Client: The target is L-rhamnose mutarotase from Bacillales.

Target sequence: MSTTRTIGFKIAKLYPDQVKHYEQLHNEIPELNKKYMQEAGIISLRIFRDGVGLFMVVEADSMFEAPERFVDPVVEERWQQLTGACFSEMWVDANEIYAFTRRED

Starting minibinder: PIELYLELKDGSTLKVTVKTRPDYVLVELESPKGKKEYPFFYSSSEEEAREILEKIVKFIRENAEDPEEAELFVRALRNVIRIRALRG

In silico complex, binder last:
Amino acid sequence: MSTTRTIGFKIAKLYPDQVKHYEQLHNEIPELNKKYMQEAGIISLRIFRDGVGLFMVVEADSMFEAPERFVDPVVEERWQQLTGACFSEMWVDANEIYAFTRRED
Amino acid sequence: PIELYLELKDGSTLKVTVKTRPDYVLVELESPKGKKEYPFFYSSSEEEAREILEKIVKFIRENAEDPEEAELFVRALRNVIRIRALRG
């Protein structure tokens, strides 16, 4: 098993009247939630919006050695409750149908 | 979905696929002998999720060709499950 980076792509949809609220929540994302992303080995997480459509791209180090501490479930549950109310369609995988990778010399 | 591969003692290859579904993260274990699925529901407690993970980890440790690669594989699987469970 070698060290690898993973790229994940997920899609979701918002209720139209929740678009501004959803974006405001991310302007105020708690520091503890950012810590949880680092502890999961996240290199970058980006969320894009077009209309009600959301597109999340996550790059992570799958071999990242995280501490064995558990995330405080109350903080994570509150975040998911707040943002979850905004979704008309929850996050699901999108299939990768093509990838180009430059050749390494 | 994210796929992980591990060589087993019987010479076969274990394919583990981690998928995101609306209410759970699905972990699929597939080999020539069969396929098993383990859902990690978002509504589950941490203890329930740990118990499911321990079953998967036990299977991996008991069947992997190389014990050192099994431990790296377990670390990768734990991380991938956490990554696929993130809901922004």

Consultant: All structures and binding effects here are computed predictions, not measurements.

Client: What does p.Val18Arg do in the binder's second strand?

Consultant: Predicted binding is reduced. A branched, strand-favoring side chain becomes long and charged, but neither version has a reliable placement on the target, so contacts cannot explain the result.

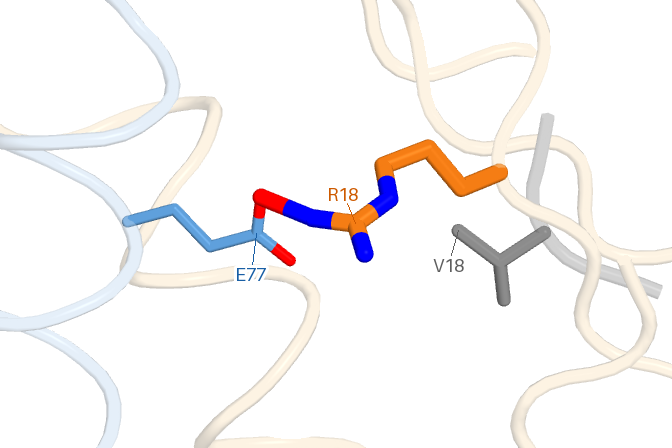
Binder p.Val18Arg near target Glu77, with the old binder overlaid on the new pose, the old side chain gray, the new orange and the target blue. Dashes in these pictures mark polar contacts in a single prediction; a bond that most other predictions lack is treated as absent in the text.

Client: What about p.Phe73Leu, p.Ile83Val and p.Arg84Gly in the second helix, with p.Gly88Ser at the tail?

Consultant: Predicted affinity is lower. Three helical side chains shrink, and glycine may loosen the helix, though the docking remains uncertain.

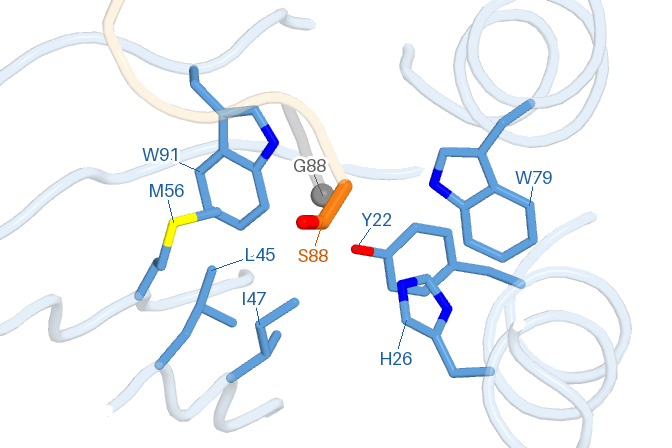
Binder p.Gly88Ser among target Tyr22, His26, Leu45, Ile47 and Trp91.

Client: And p.Glu69Tyr in that helix?

Consultant: Exchanging this acid for an aromatic ring reduces predicted binding. No dependable contacts show why.

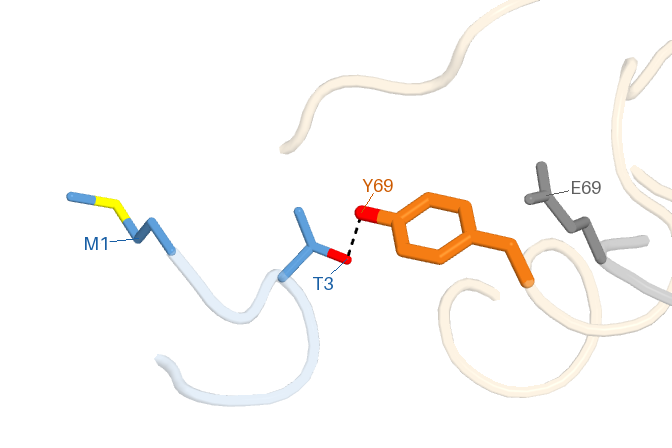
Binder p.Glu69Tyr with target Met1 and Thr3.

Client: Suppose p.Glu69Leu comes with p.Phe73Met and, in the tail, p.Arg87Gln?

Consultant: Predicted affinity is again lower. Two charges disappear, but without a settled pose no replacement can be singled out.

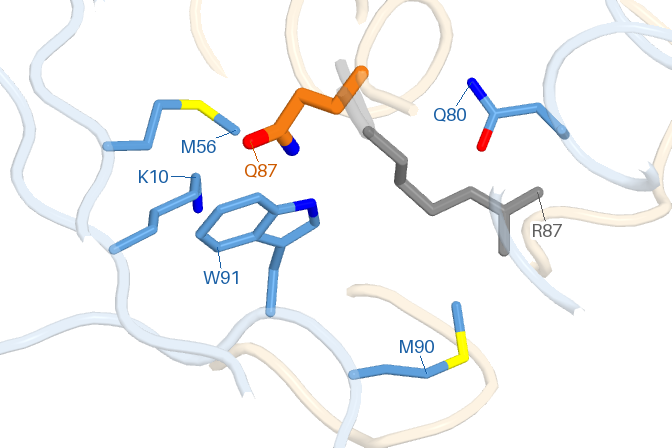
Binder p.Arg87Gln with target Gln80, Met90 and Trp91.

Client: How does p.Asn79Asp fare in the second helix?

Consultant: It reduces predicted binding. The side chain keeps its size, but gains a negative charge and stops donating hydrogen bonds. Its partners are unresolved.

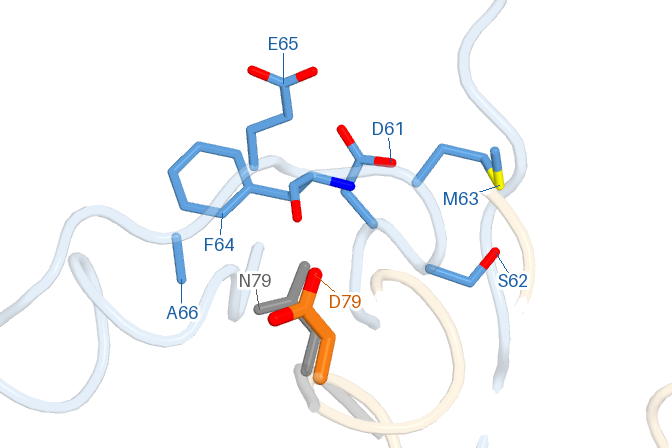
Binder p.Asn79Asp beside target Asp61 through Ala66.

Client: And p.Ala76Asp, one turn earlier?

Consultant: Predicted affinity is lower. Aspartate generally suits helices less than alanine, although no trustworthy interface supports an explanation.

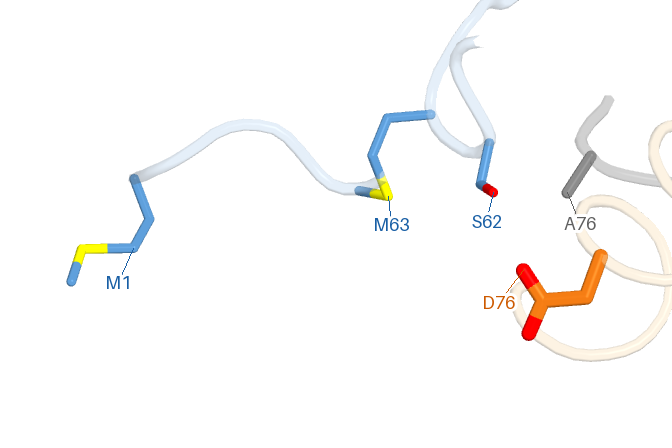
Binder p.Ala76Asp with target Met1, Ser62 and Met63.

Client: What happens with p.Pro22Met, in the loop after the second strand?

Consultant: Predicted binding is reduced. Removing proline frees the backbone, but where this loop meets the target is unclear.

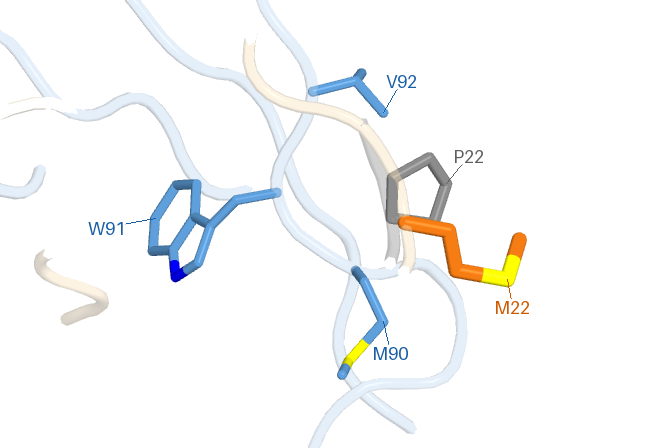
Binder p.Pro22Met with target Met90, Trp91 and Val92.

Client: How about p.Pro1Tyr at the amino terminus, with p.Glu46Asp, p.Arg75Tyr and p.Ala85Asn in the helices?

Consultant: This variant has lower predicted affinity and no reliable docking to interpret. The starting design remains the parent sequence.

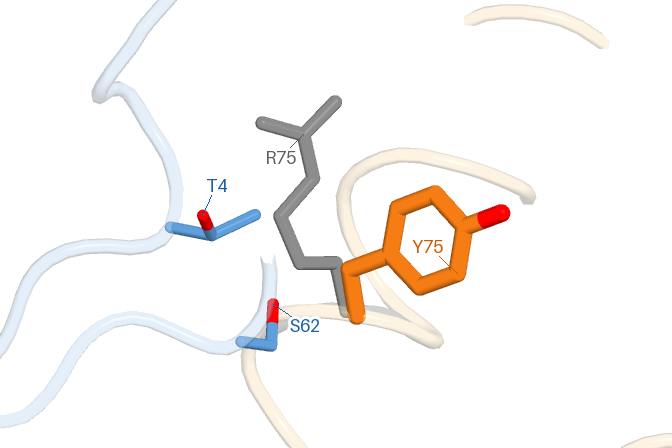
Binder p.Arg75Tyr near target Thr4 and Ser62, with the old binder overlaid on the new pose.

Client: What does p.Arg84Gln do, late in the second helix?

Consultant: Predicted binding is greatly improved, and the binder now adopts a well-defined pose. Its Gln84 hydrogen-bonds to target Asp93 and makes a backbone hydrogen bond with target Lys10. A shorter, neutral amide plausibly fits beside this lysine and aspartate better than arginine, whose charge could repel the lysine. That is an inference, since arginine's own contacts are unknown. This variant becomes the parent sequence.

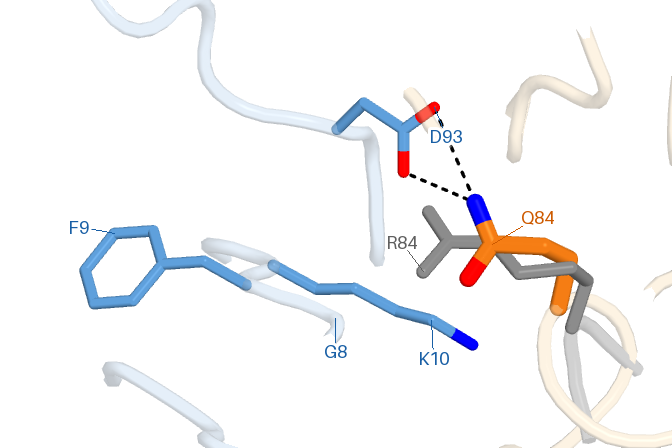
Binder p.Arg84Gln with target Gly8, Phe9, Lys10 and Asp93.

Client: What about p.Ala76Gln with the tail replacements p.Leu86Ile and p.Gly88Val?

Consultant: Predicted affinity is higher, and all three carry forward. Where binder Ala76 only grazes target Ser62 and Met63, glutamine rests against both and hydrogen-bonds to the serine. Binder Val88 adds nonpolar contact with target Leu45 and Ile47, keeping the backbone bond to target Tyr22 but losing the one to His26.

Binder Ile86 stays against target Ile42, while giving up leucine's contact with target Val58 and backbone bond to Lys10. Binder Ile83 also loses its bond to that lysine and meets target Ile42, and binder Arg75 leaves target Met63. The added packing may outweigh these losses, but the credit belongs to the set.

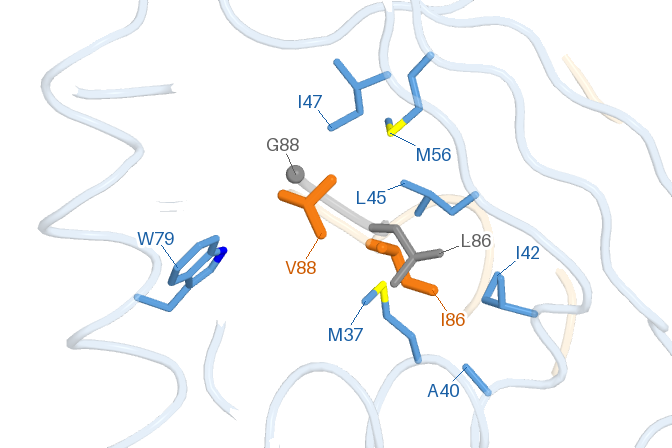
Binder p.Gly88Val and p.Leu86Ile with target Ile42, Leu45 and Ile47.

Client: And p.Lys19Arg, p.Ser43Lys, p.Arg50Glu and p.Glu68Lys together?

Consultant: They improve predicted binding and enter the parent sequence, though the contacts do not clearly say why. In the binder's second strand, Arg19 brushes target Asp93, as lysine does, and also Asn95. The other three, in a loop and the two helices, make no lasting contact before or after. Binder Arg82 gains contact with target Arg69, while binder Leu72 and Ile83 lose their packing against target Met63 and Ile42, respectively.

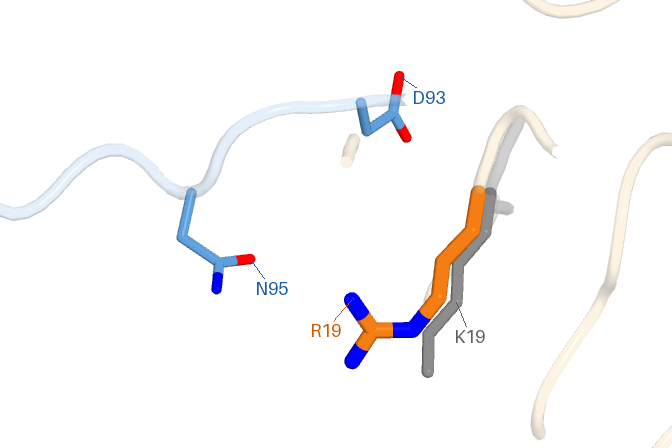
Binder p.Lys19Arg with target Asp93 and Asn95.

Client: What does p.Gln76Asp do alone?

Consultant: Predicted affinity is much lower. Aspartate scarcely reaches target Ser62 and Met63, forfeiting glutamine's hydrogen bond and packing, and binder Asn79 no longer lies against that serine. This isolated replacement suggests that the target loop prefers a longer, neutral side chain here. The binder keeps Gln76.

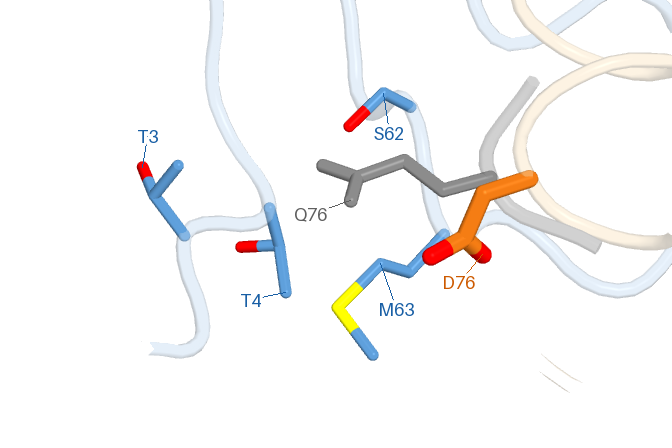
Binder p.Gln76Asp with target Thr3, Thr4, Ser62 and Met63.

Client: How about p.Arg21Tyr, p.Leu72Ile and p.Gln76Ala?

Consultant: Predicted binding is reduced. Binder strand position 21 only skims target Trp91 and Val92 with either side chain. In the helix, Ile72 sits more firmly against target Met63, but Ala76 loses glutamine's hold on that loop. Binder Gln84 gains a hydrogen bond to target Lys10, while binder Pro1 and Arg87 part from target Asn95 and Met90, respectively. The result fits a preference for glutamine at 76 without isolating it.

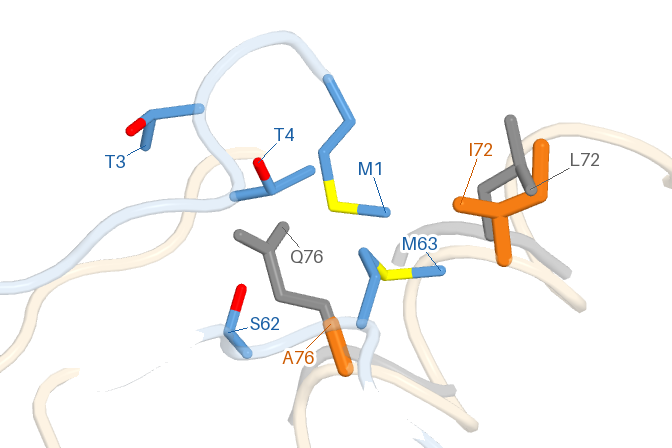
Binder p.Gln76Ala and p.Leu72Ile with target Ser62 and Met63.

Client: What comes of p.Pro22Leu, p.Leu72Phe, p.Gln84Phe and p.Val88Ile?

Consultant: Predicted binding is sharply reduced, despite more hydrophobic contact. Binder Ile88 keeps valine's partners and adds target His26, Ile29, Met37, Met56 and Trp79. Binder Phe72 leans on target Met63, and position 22 shifts from target Val92 to Met90.

However, binder Phe84 lies against target Lys10 with neither of glutamine's hydrogen bonds. Binder Thr20 also loses its backbone pairing with target Asp93 and its packing against Lys10 and Trp91. Extra nonpolar contact apparently cannot compensate for disturbing this polar network, though no single replacement can be blamed.

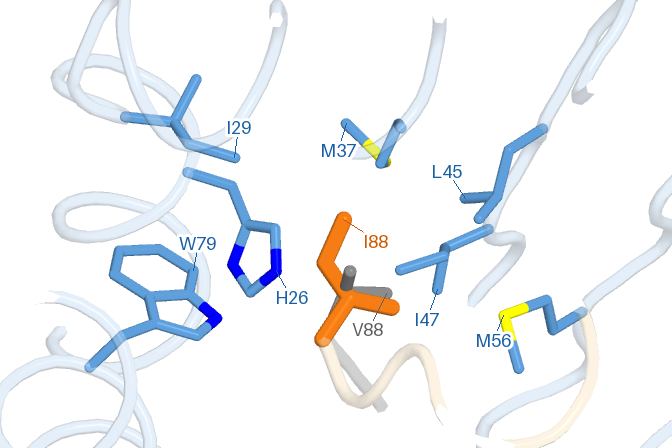
Binder p.Val88Ile among target His26, Ile29, Met37, Leu45, Ile47, Met56 and Trp79.

Client: And p.Thr20Trp, in the second strand?

Consultant: Predicted affinity is far lower. Threonine hydrogen-bonds to target Lys10 and Asp93 and pairs backbone to backbone with the latter. Tryptophan covers target Lys10, Met90 and Trp91, but retains only a backbone bond to Asp93. Elsewhere, binder Pro22 and Arg87 lose target Val92 and Met90, while binder Ile86 gains target Met37 and Ala40. A small hydroxyl-bearing side chain probably allows a close approach that the bulky ring prevents.

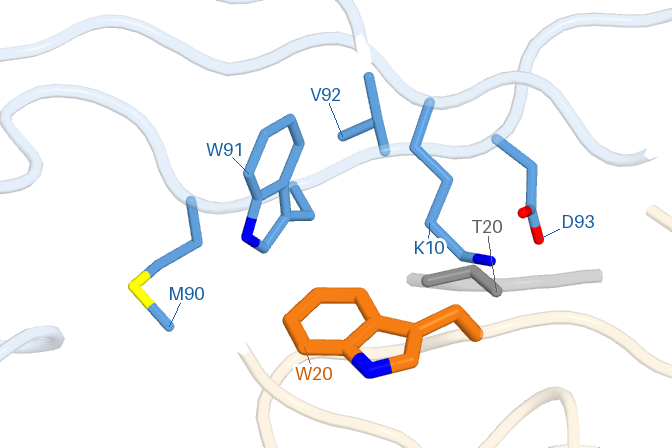
Binder p.Thr20Trp with target Lys10, Met90, Trp91 and Asp93.

Client: What about p.Ile2Val, p.Gln76Thr, p.Ile83Leu and p.Gln84His?

Consultant: Together they greatly reduce predicted binding. In the binder's first strand, the smaller Val2 loses target Thr6. Binder Thr76 keeps target Met63 but loses Ser62, and binder Leu83 keeps target Ala60 while trading Ser62 for Ala40 and Gly41. Binder His84 retains the backbone bond with target Lys10 but lacks the hydrogen bond to Asp93. Losing both glutamines is a plausible cause, though their effects cannot be separated from the rest.

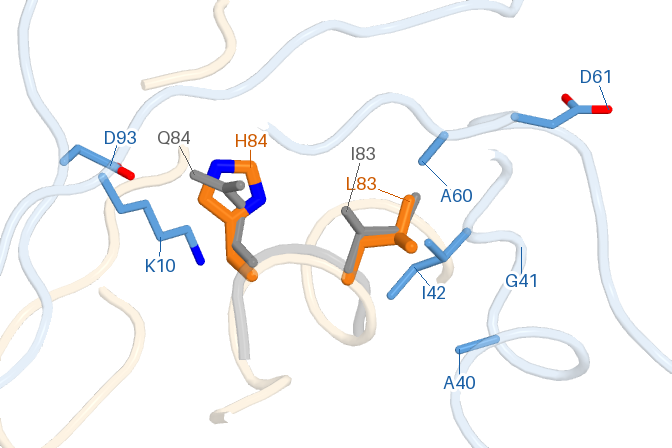
Binder p.Ile83Leu and p.Gln84His with target Lys10, Ala40, Gly41, Ala60 and Asp93.

Client: How do p.Thr20Asp, p.Val80Thr, p.Arg82Phe and p.Arg87Asn fare?

Consultant: Predicted affinity is much lower. Binder Asp20 forms a salt bridge with target Lys10, but loses the Trp91 contact and much of threonine's hydrogen bonding, including the backbone pairing with target Asp93, whose charge might repel it. Binder position 80 hardly meets target Ser62 either way. Binder Phe82 stays against target Ala40 and Arg69 and removes a close pair of positive charges. Binder Asn87 keeps target Gln80 but exchanges Met90 and Trp91 for Trp79. Two seemingly attractive charge changes are thus not enough in this combination.

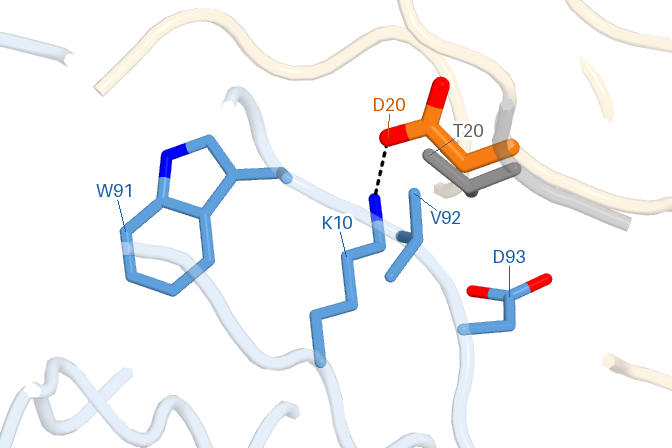
Binder p.Thr20Asp with target Lys10, Trp91, Val92 and Asp93.

Client: Which design comes out best overall?

Consultant: The parent sequence carrying p.Lys19Arg, p.Ser43Lys, p.Arg50Glu, p.Glu68Lys, p.Ala76Gln, p.Arg84Gln, p.Leu86Ile and p.Gly88Val. Its predicted binding is greatly improved over the start, with a confidently modelled interface.

Final sequence: PIELYLELKDGSTLKVTVRTRPDYVLVELESPKGKKEYPFFYKSSEEEAEEILEKIVKFIRENAEDPKEAELFVRQLRNVIRIQAIRV

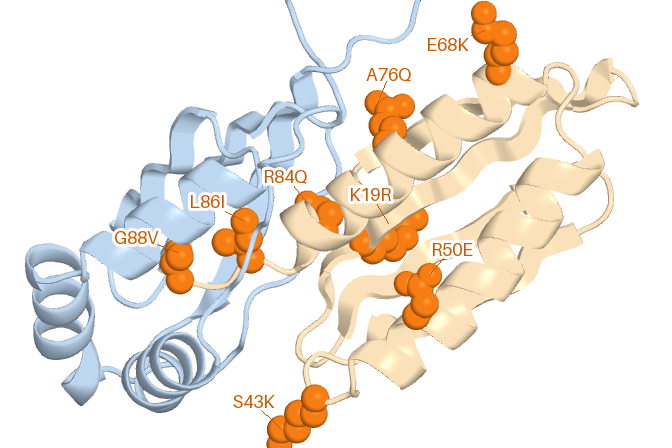
The final complex, with the target pale blue, the binder pale orange and side chains that differ from the start as orange spheres.

Client: So what does this target want from a binder?

Consultant: The predictions favor neutral hydrogen-bonding side chains at three binder positions: Thr20 and Gln84 facing target Lys10 and Asp93, and Gln76 reaching target Ser62 and Met63. Single replacements support each choice.

With less direct evidence, they favor branched hydrophobic residues toward the binder's end: Ile83 against target Ala60, Ile86 against target Ile42, and Val88 against target Leu45 and Ile47. The binder's long Arg87 spans target Gln80, Met90 and Trp91, while its Asn79 bonds to the backbone of target Ser62 and Phe64.

The predictions disfavor a bulky ring at binder position 20, a short acid at 76 and arginine at 84. They also caution against adding hydrophobic contact or a salt bridge at the expense of the hydrogen bonds around target Lys10 and Asp93.